# Changing a minibinder against a DUF2007 domain-containing protein

The target is a DUF2007 domain-containing protein, or possibly one domain of it.

Target sequence: MISKLSREDRIIWIDPREADDLIALLRLVGITCGAPTAGTQPGEVCIPLPDNAGDSELSRAEAILSEFNRMRSTRAMHQAQEN

Starting binder, 94 residues: SSELAKEVKERLFQALAELLEIVSENEEADRKILRAITIFYYVMSRKDGKLSEEEREELRQAFDDYWNAAEEAGIVEDPTEEFIELLEEFIEEN

This is the structural model for those sequences.
């Protein structure tokens, strides 16, 4: 699954297994998210971003999410090669 | 060794939070430290043993990129020196 952020809806869709880590990291960078709720599809959850998040905060969240997606792909590829 | 790794991880995260306050006005340094923090956090949350050589190199490169951007911007706050020592020790141990 590729995690996504909607600036319009102020929502992140992410794998439940990564949700707590993302929330903790966003809090570390000054972004206080709400509790995860069920996503629109099985195997995903929605993380609400703060209603008052500005463009810089949304850009920070996007940057973090982009690295989560990249690291997930990189780790899966390397594990397959080592097997 | 799990308890030591937890203490180093917590110290590193606190140092990173201090760096974020310092770099918030420089867009390039901010982006570089966010990348470094994200990689570090992702790897540590999924660590199931020693770090792979690729994970070690990505961590080192990400913080080097941040360091270069911060130096170019004139950001010289001391928390980064202790952070580097903790990070180097952590990478060597894992």
């Amino acid at each position: 699954m590729i995690s996504k952020l909607s600036r319009e809806d102020r929502i992140i869709w992410i794998d439940p297994r990564e949700a707590d880590d993302l929330i903790a990291l966003l809090r570390l960078v000054g972004i206080t998210c709400g509790a995860p709720t069920a996503g629109t599809q099985p195997g995903e959850v929605c993380i609400p971003l703060p209603d008052n998040a500005g463009d810089s905060e949304l850009s920070r969240a996007e940057a973090i999410l982009s690295e989560f997606n990249r690291m997930r792909s990189t780790r899966a590829m390397h594990q397959a090669q080592e097997n | 060794s799990s308890e030591l790794a937890k203490e180093v991880k917590e110290r590193l995260f606190q140092a990173l939070a201090e760096l974020l306050e310092i770099v918030s006005e420089n867009e390039e340094a901010d982006r570089k430290i966010l990348r470094a923090i994200t990689i570090f956090y992702y790897v540590m949350s999924r660590k199931d043993g020693k770090l792979s050589e690729e994970e070690r190199e990505e961590l080192r490169q990400a913080f080097d990129d941040y360091w270069n951007a911060a130096e170019e911007a004139g950001i010289v706050e001391d928390p980064t020196e202790e952070f580097i020592e903790l990070l180097e020790e952590f990478i060597e141990e894992n």

The site is largely helical. The target's Leu25, Leu28, Val29, Ile64, Phe68 and Met71 form a hydrophobic patch, bordered by acidic Glu18, Asp21 and Glu67 and basic Arg60, Arg70 and Arg75. All structures and effects here come from computer prediction, with nothing measured in a lab.

## Step 1: L20E, T38M, R46K

Binder Leu20 rests on target Val29, Thr38 sits among target Leu25, Ile64, Glu67 and Phe68, and Arg46 pairs with target Glu18 and Asp21. What happens when they become glutamate, methionine and lysine?

Result: The changes are predicted to be very harmful, leaving no reliable pose to inspect. A charge beside Val29 or crowding at position 38 could be responsible.

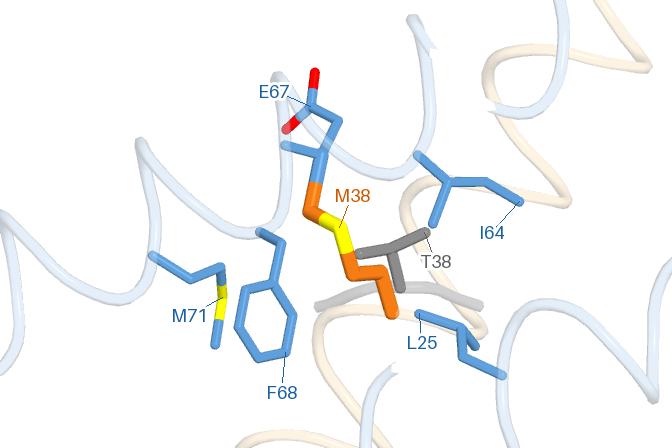
T38M by target Leu25, Ile64 and Phe68, with the old side chain gray, the new orange and target residues blue. Only one of the repeated predictions is pictured each time, with dashes for its possible hydrogen bonds; the text goes by what most predictions agree on, which may be fewer bonds.

## Step 2: R46Q, E55A

Binder Arg46 forms salt bridges with target Glu18 and Asp21, as does Glu55 with target Arg75. How does the design fare with both neutral?

Result: The predicted effect is negative, and the binder's placement becomes uncertain. Lost charge pairing is a plausible cause.

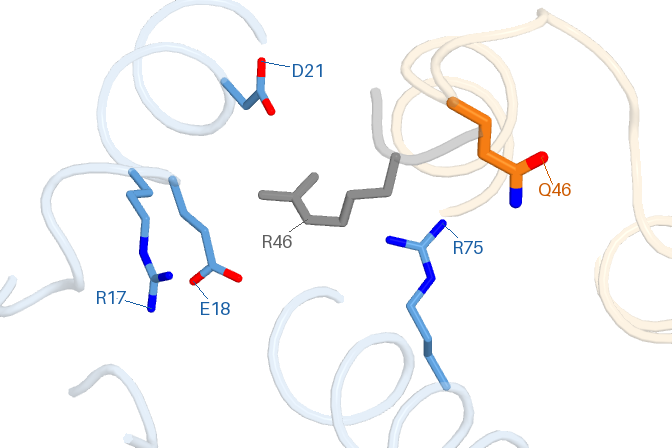
R46Q with target Glu18, Asp21 and Arg75.

## Step 3: L34P, Y41F, R46F

Binder Leu34 leans on target Arg60, Tyr41 on target Asp21 and Leu25, and Arg46 meets the same two acids. What do a proline and two phenylalanines do here?

Result: They are predicted to be strongly harmful, and no dependable complex emerges. Proline may disrupt the binder's second helix, which supplies most of the interface.

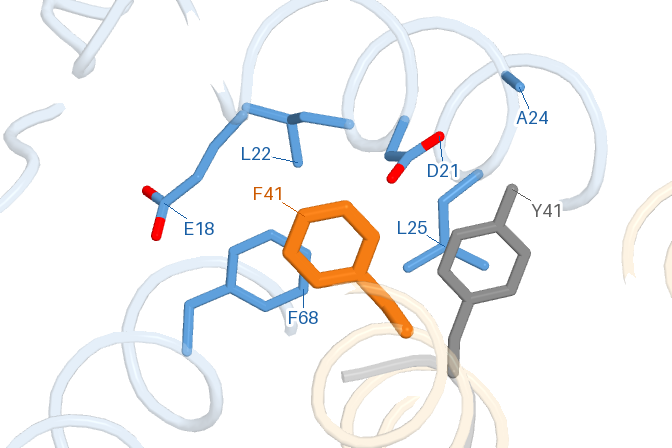
Y41F with target Asp21, Ala24 and Leu25.

## Step 4: L34K, S45H, K47F

Binder Leu34 touches target Arg60, Ser45 hydrogen-bonds to target Asp21, and Lys47 grazes target Arg75. What if they become lysine, histidine and phenylalanine?

Result: A large negative effect is predicted, with the pose unresolved. Lys34 might repel target Arg60, though the other changes could contribute.

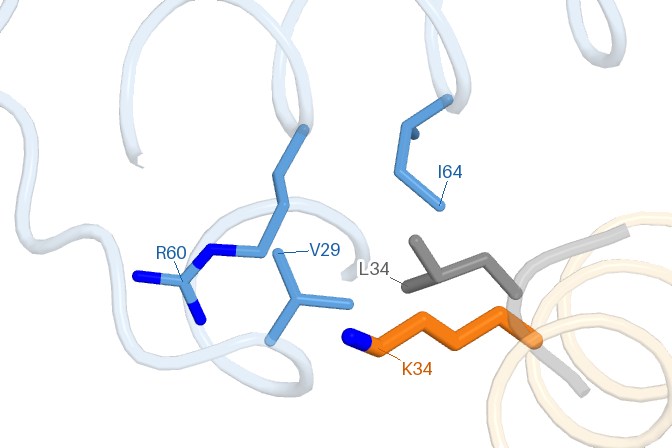
L34K with target Val29, Arg60 and Ile64.

## Step 5: E54L, E55D

In the binder's third helix, Glu54 has no lasting target contact and Glu55 pairs with target Arg75. What follows from a leucine and a shorter acid?

Result: The pair is predicted to be very helpful and is carried forward. Leu54 lies against target Thr74, Arg75 and His78, while Asp55 keeps the salt bridge. Binder Leu20 also reaches target Arg60, and Leu34 target Ile64. The added packing probably helps, but neither change is tested alone.

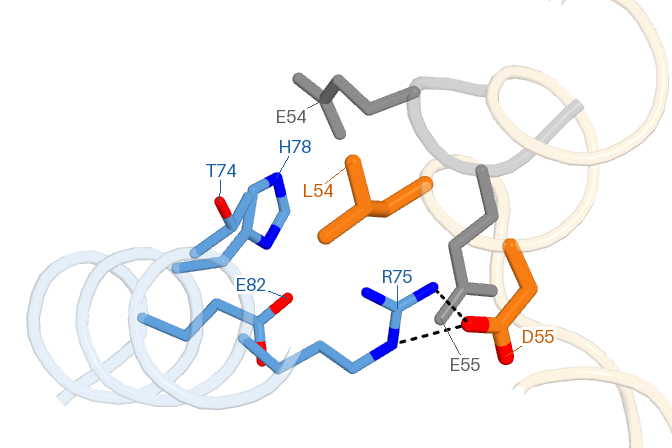
E54L and E55D with target Thr74, Arg75 and His78.

## Step 6: A17E, L20N, Y42A

Binder Ala17 touches target Leu28, and Leu20 target Val29 and Arg60. Binder Tyr42 covers target Phe68 and Met71 and hydrogen-bonds to Glu18. How do glutamate, asparagine and alanine compare?

Result: Against the best design so far, the predicted effect is strongly negative. No trustworthy pose remains, perhaps because all three changes suit the hydrophobic patch poorly.

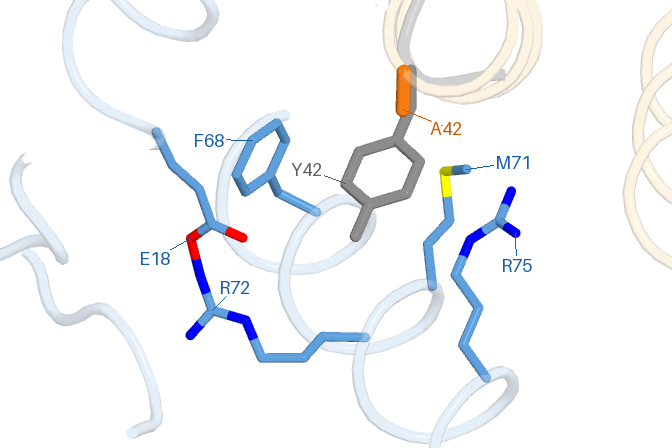
Y42A with target Glu18, Phe68 and Met71.

## Step 7: L34E, R35H, Y41G

Binder Leu34 contacts target Arg60 and Ile64, Arg35 target Glu67, and Tyr41 target Asp21, Ala24 and Leu25. What comes of glutamate, histidine and glycine?

Result: This set is predicted to be very harmful. Glu34 pairs with target Arg60, but binder Asp30 loses that bridge and Leu20 loses its packing. His35 still meets target Glu67, while Gly41 makes no stable contact. The new bridge apparently cannot repay the losses.

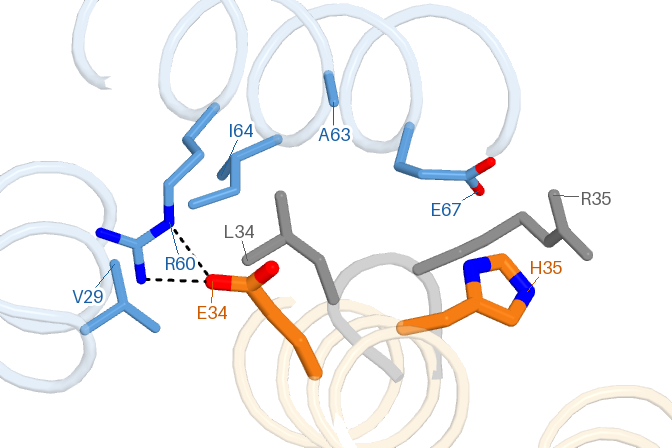
L34E and R35H with target Arg60, Ile64 and Glu67.

## Step 8: R31N, R46D, D55W

Binder Arg31 lies near target Arg60, and Arg46 is now near target Arg75, the partner of binder Asp55. What if they become asparagine, aspartate and tryptophan?

Result: The predicted effect is negative. Both like-charge pairs disappear and Trp55 settles on target Met71 and Arg75, but its position's salt bridge is gone. That loss may matter, as may binder Thr38 leaving target Ile64.

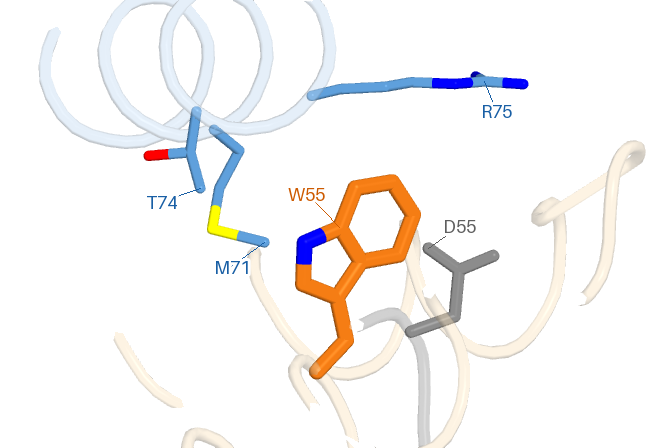
D55W with target Met71, Thr74 and Arg75.

## Step 9: D30Y, T38Y, D55Q

Binder Asp30 and Asp55 pair with target Arg60 and Arg75 respectively, and Thr38 faces the hydrophobic patch. What do two tyrosines and a glutamine bring?

Result: They are predicted to be severely harmful, with no clear docking position. Two lost acids and a bulky ring in a confined spot are likely reasons.

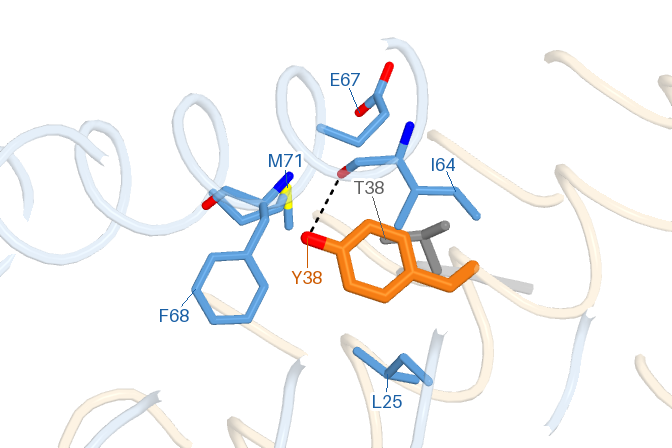
T38Y with target Leu25, Ile64, Glu67 and Phe68.

## Step 10: S24E, Y42W

Binder Ser24, in a loop, brushes target Arg60, while Tyr42 contacts target Glu18, Phe68 and Met71. How does the site take an acid and a larger ring?

Result: The pair is predicted to be harmless, but brings no gain and is not kept. Glu24 stays peripheral. Trp42 loses the hydrogen bond to target Glu18 yet covers Phe68, Met71 and Arg75, suggesting that aromatic packing matters more.

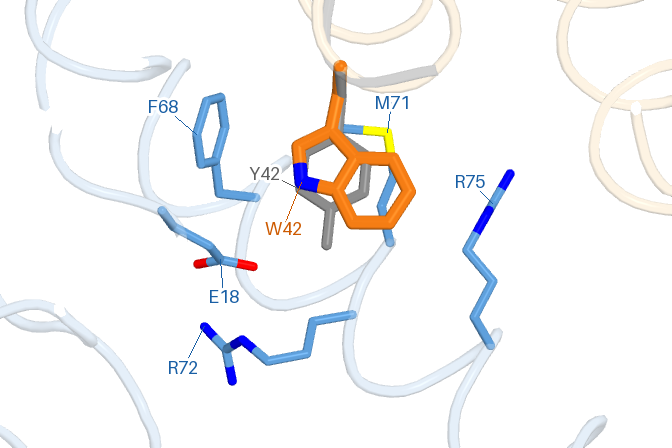
Y42W with target Glu18, Phe68, Met71 and Arg75.

## Step 11: I37V, Y41H, E58D

Binder Ile37 skims target Leu25 and Leu28, Tyr41 lies on target Asp21, Ala24 and Leu25, and Glu58 pairs with target Arg70. What happens when each shrinks?

Result: The predicted effect is positive, making this the best design so far. Asp58 bridges both target Arg70 and Arg75 and touches Met71. Val37 remains marginal, and His41 keeps target Leu25. The double bridge may explain the gain, although it is not isolated.

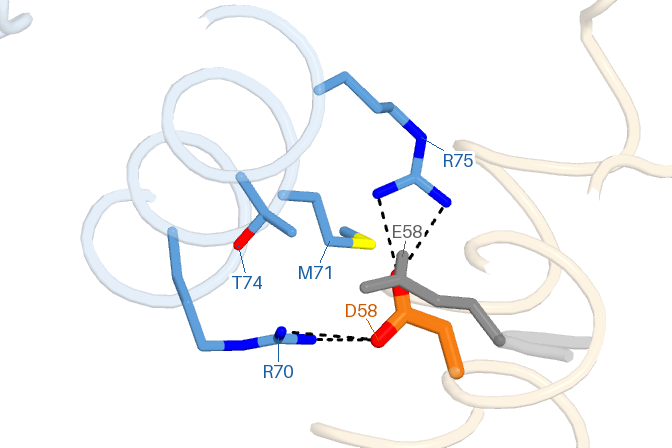
E58D with target Arg70, Met71 and Arg75.

## Step 12: K9M, E92R

Binder Lys9 and Glu92, in the first and fourth helices, have no regular target contact. What do methionine and arginine do there?

Result: The changes are predicted to be harmful. Neither new residue engages the target, though binder Asp58 slips off target Met71. The contacts offer no clear explanation.

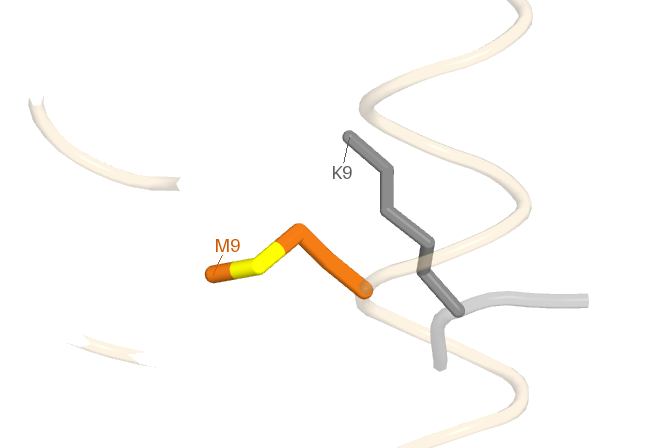
K9M, with no target residue close enough to draw.

## Step 13: K9M, I39V, A73V

Binder Ile39 rests on target Met71, while Lys9 and Ala73 have no consistent target partner. How does the design fare with Met9 and two valines?

Result: A negative effect is predicted. Val39 touches target Glu67 and Met71, and binder Arg46 regains its original bridges, but Asp58 again leaves target Met71. The cause is unclear, and extra contacts evidently guarantee nothing.

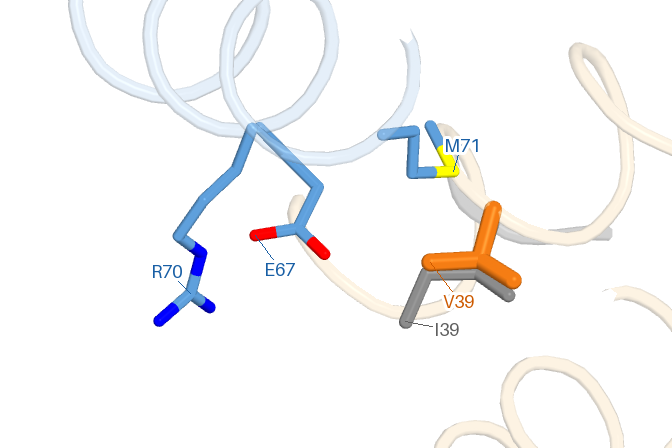
I39V with target Glu67, Arg70 and Met71.

## Step 14: A17H, D30L

Binder Ala17 sits against target Leu28, and Asp30 pairs with target Arg60. What if they become histidine and leucine?

Result: Together they are predicted to be harmful. His17 hydrogen-bonds to the backbone of target Leu28, while Leu30 scarcely reaches target Arg60. The lost salt bridge may outweigh the new bond.

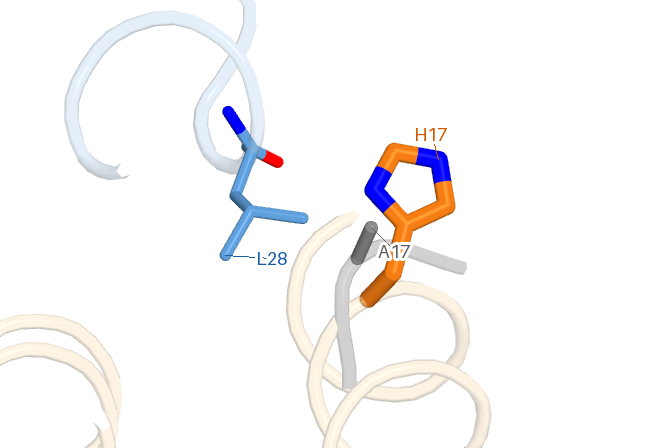
A17H with target Leu28.

## Step 15: R35L, Y42W, D55L

Binder Arg35 lies along target Glu67, Tyr42 covers target Phe68, Met71 and Arg75, and Asp55 pairs with that arginine. What follows from leucine, tryptophan and leucine?

Result: The predicted effect is strongly negative, and the pose is unreliable. Since Y42W is tolerated in step 10, suspicion falls on the leucines, especially the one replacing an acid.

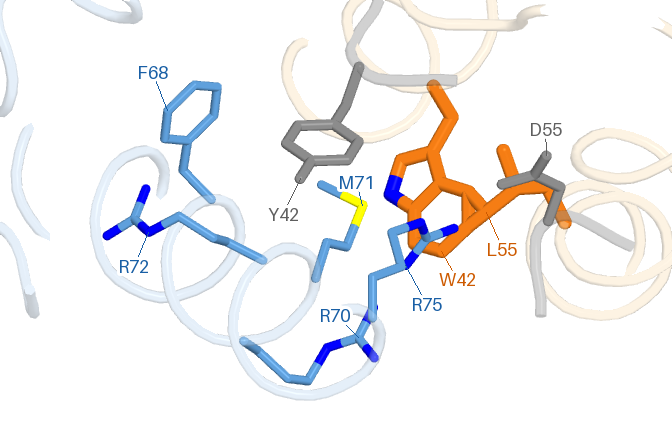
Y42W and D55L laid onto the earlier design's pose, with target Phe68, Met71 and Arg75.

## Step 16: K9M, D30L, R35K

Binder Lys9 lacks a target partner, Asp30 pairs with target Arg60, and Arg35 touches target Glu67. How do methionine, leucine and lysine compare?

Result: The combination is predicted to be very harmful. Leu30 and Lys35 keep the same neighbors and Met9 stays unengaged, but the bridge to target Arg60 vanishes and binder Asp58 leaves target Met71. These losses may explain only part of the drop.

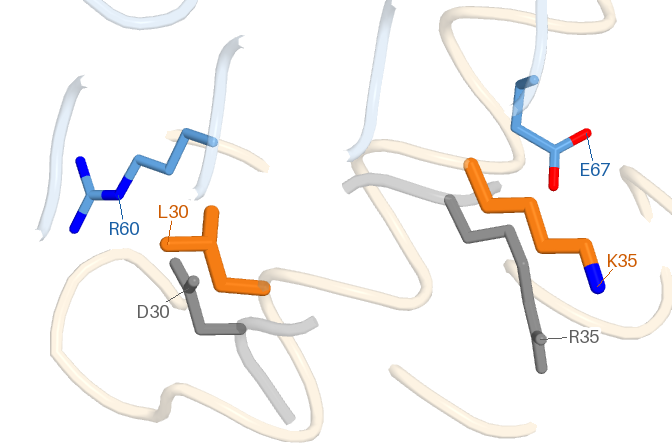
R35K and D30L with target Arg60 and Glu67.

## The resulting design and what the target wants

The best design overall comes from step 11. It carries I37V, Y41H, E54L, E55D and E58D, and its confidently modelled interface is predicted to be far better than the starting one.

Final sequence: SSELAKEVKERLFQALAELLEIVSENEEADRKILRAVTIFHYVMSRKDGKLSELDREDLRQAFDDYWNAAEEAGIVEDPTEEFIELLEEFIEEN

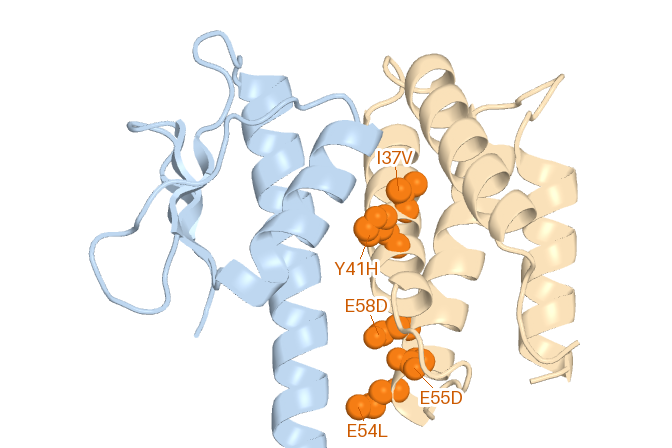
The final complex, with the target pale blue, the binder pale orange and changed side chains as orange spheres.

The predictions favor close packing over the target's hydrophobic patch: binder leucines at 20 and 34, compact Thr38, Ile39, and rings at 41 and 42. They also favor Leu54 against target Thr74, Arg75 and His78. Around this core they prefer binder acids facing target arginines, with Asp30 at Arg60, Asp55 at Arg75, and Asp58 at both Arg70 and Arg75.

The predictions disfavor designs that remove the binder's acid at 30 or 55, put polar residues at 20 or 34, insert proline into the second helix, enlarge residue 38, or strip the ring from 41 or 42. Because every step combines changes, these preferences for single positions remain inferences.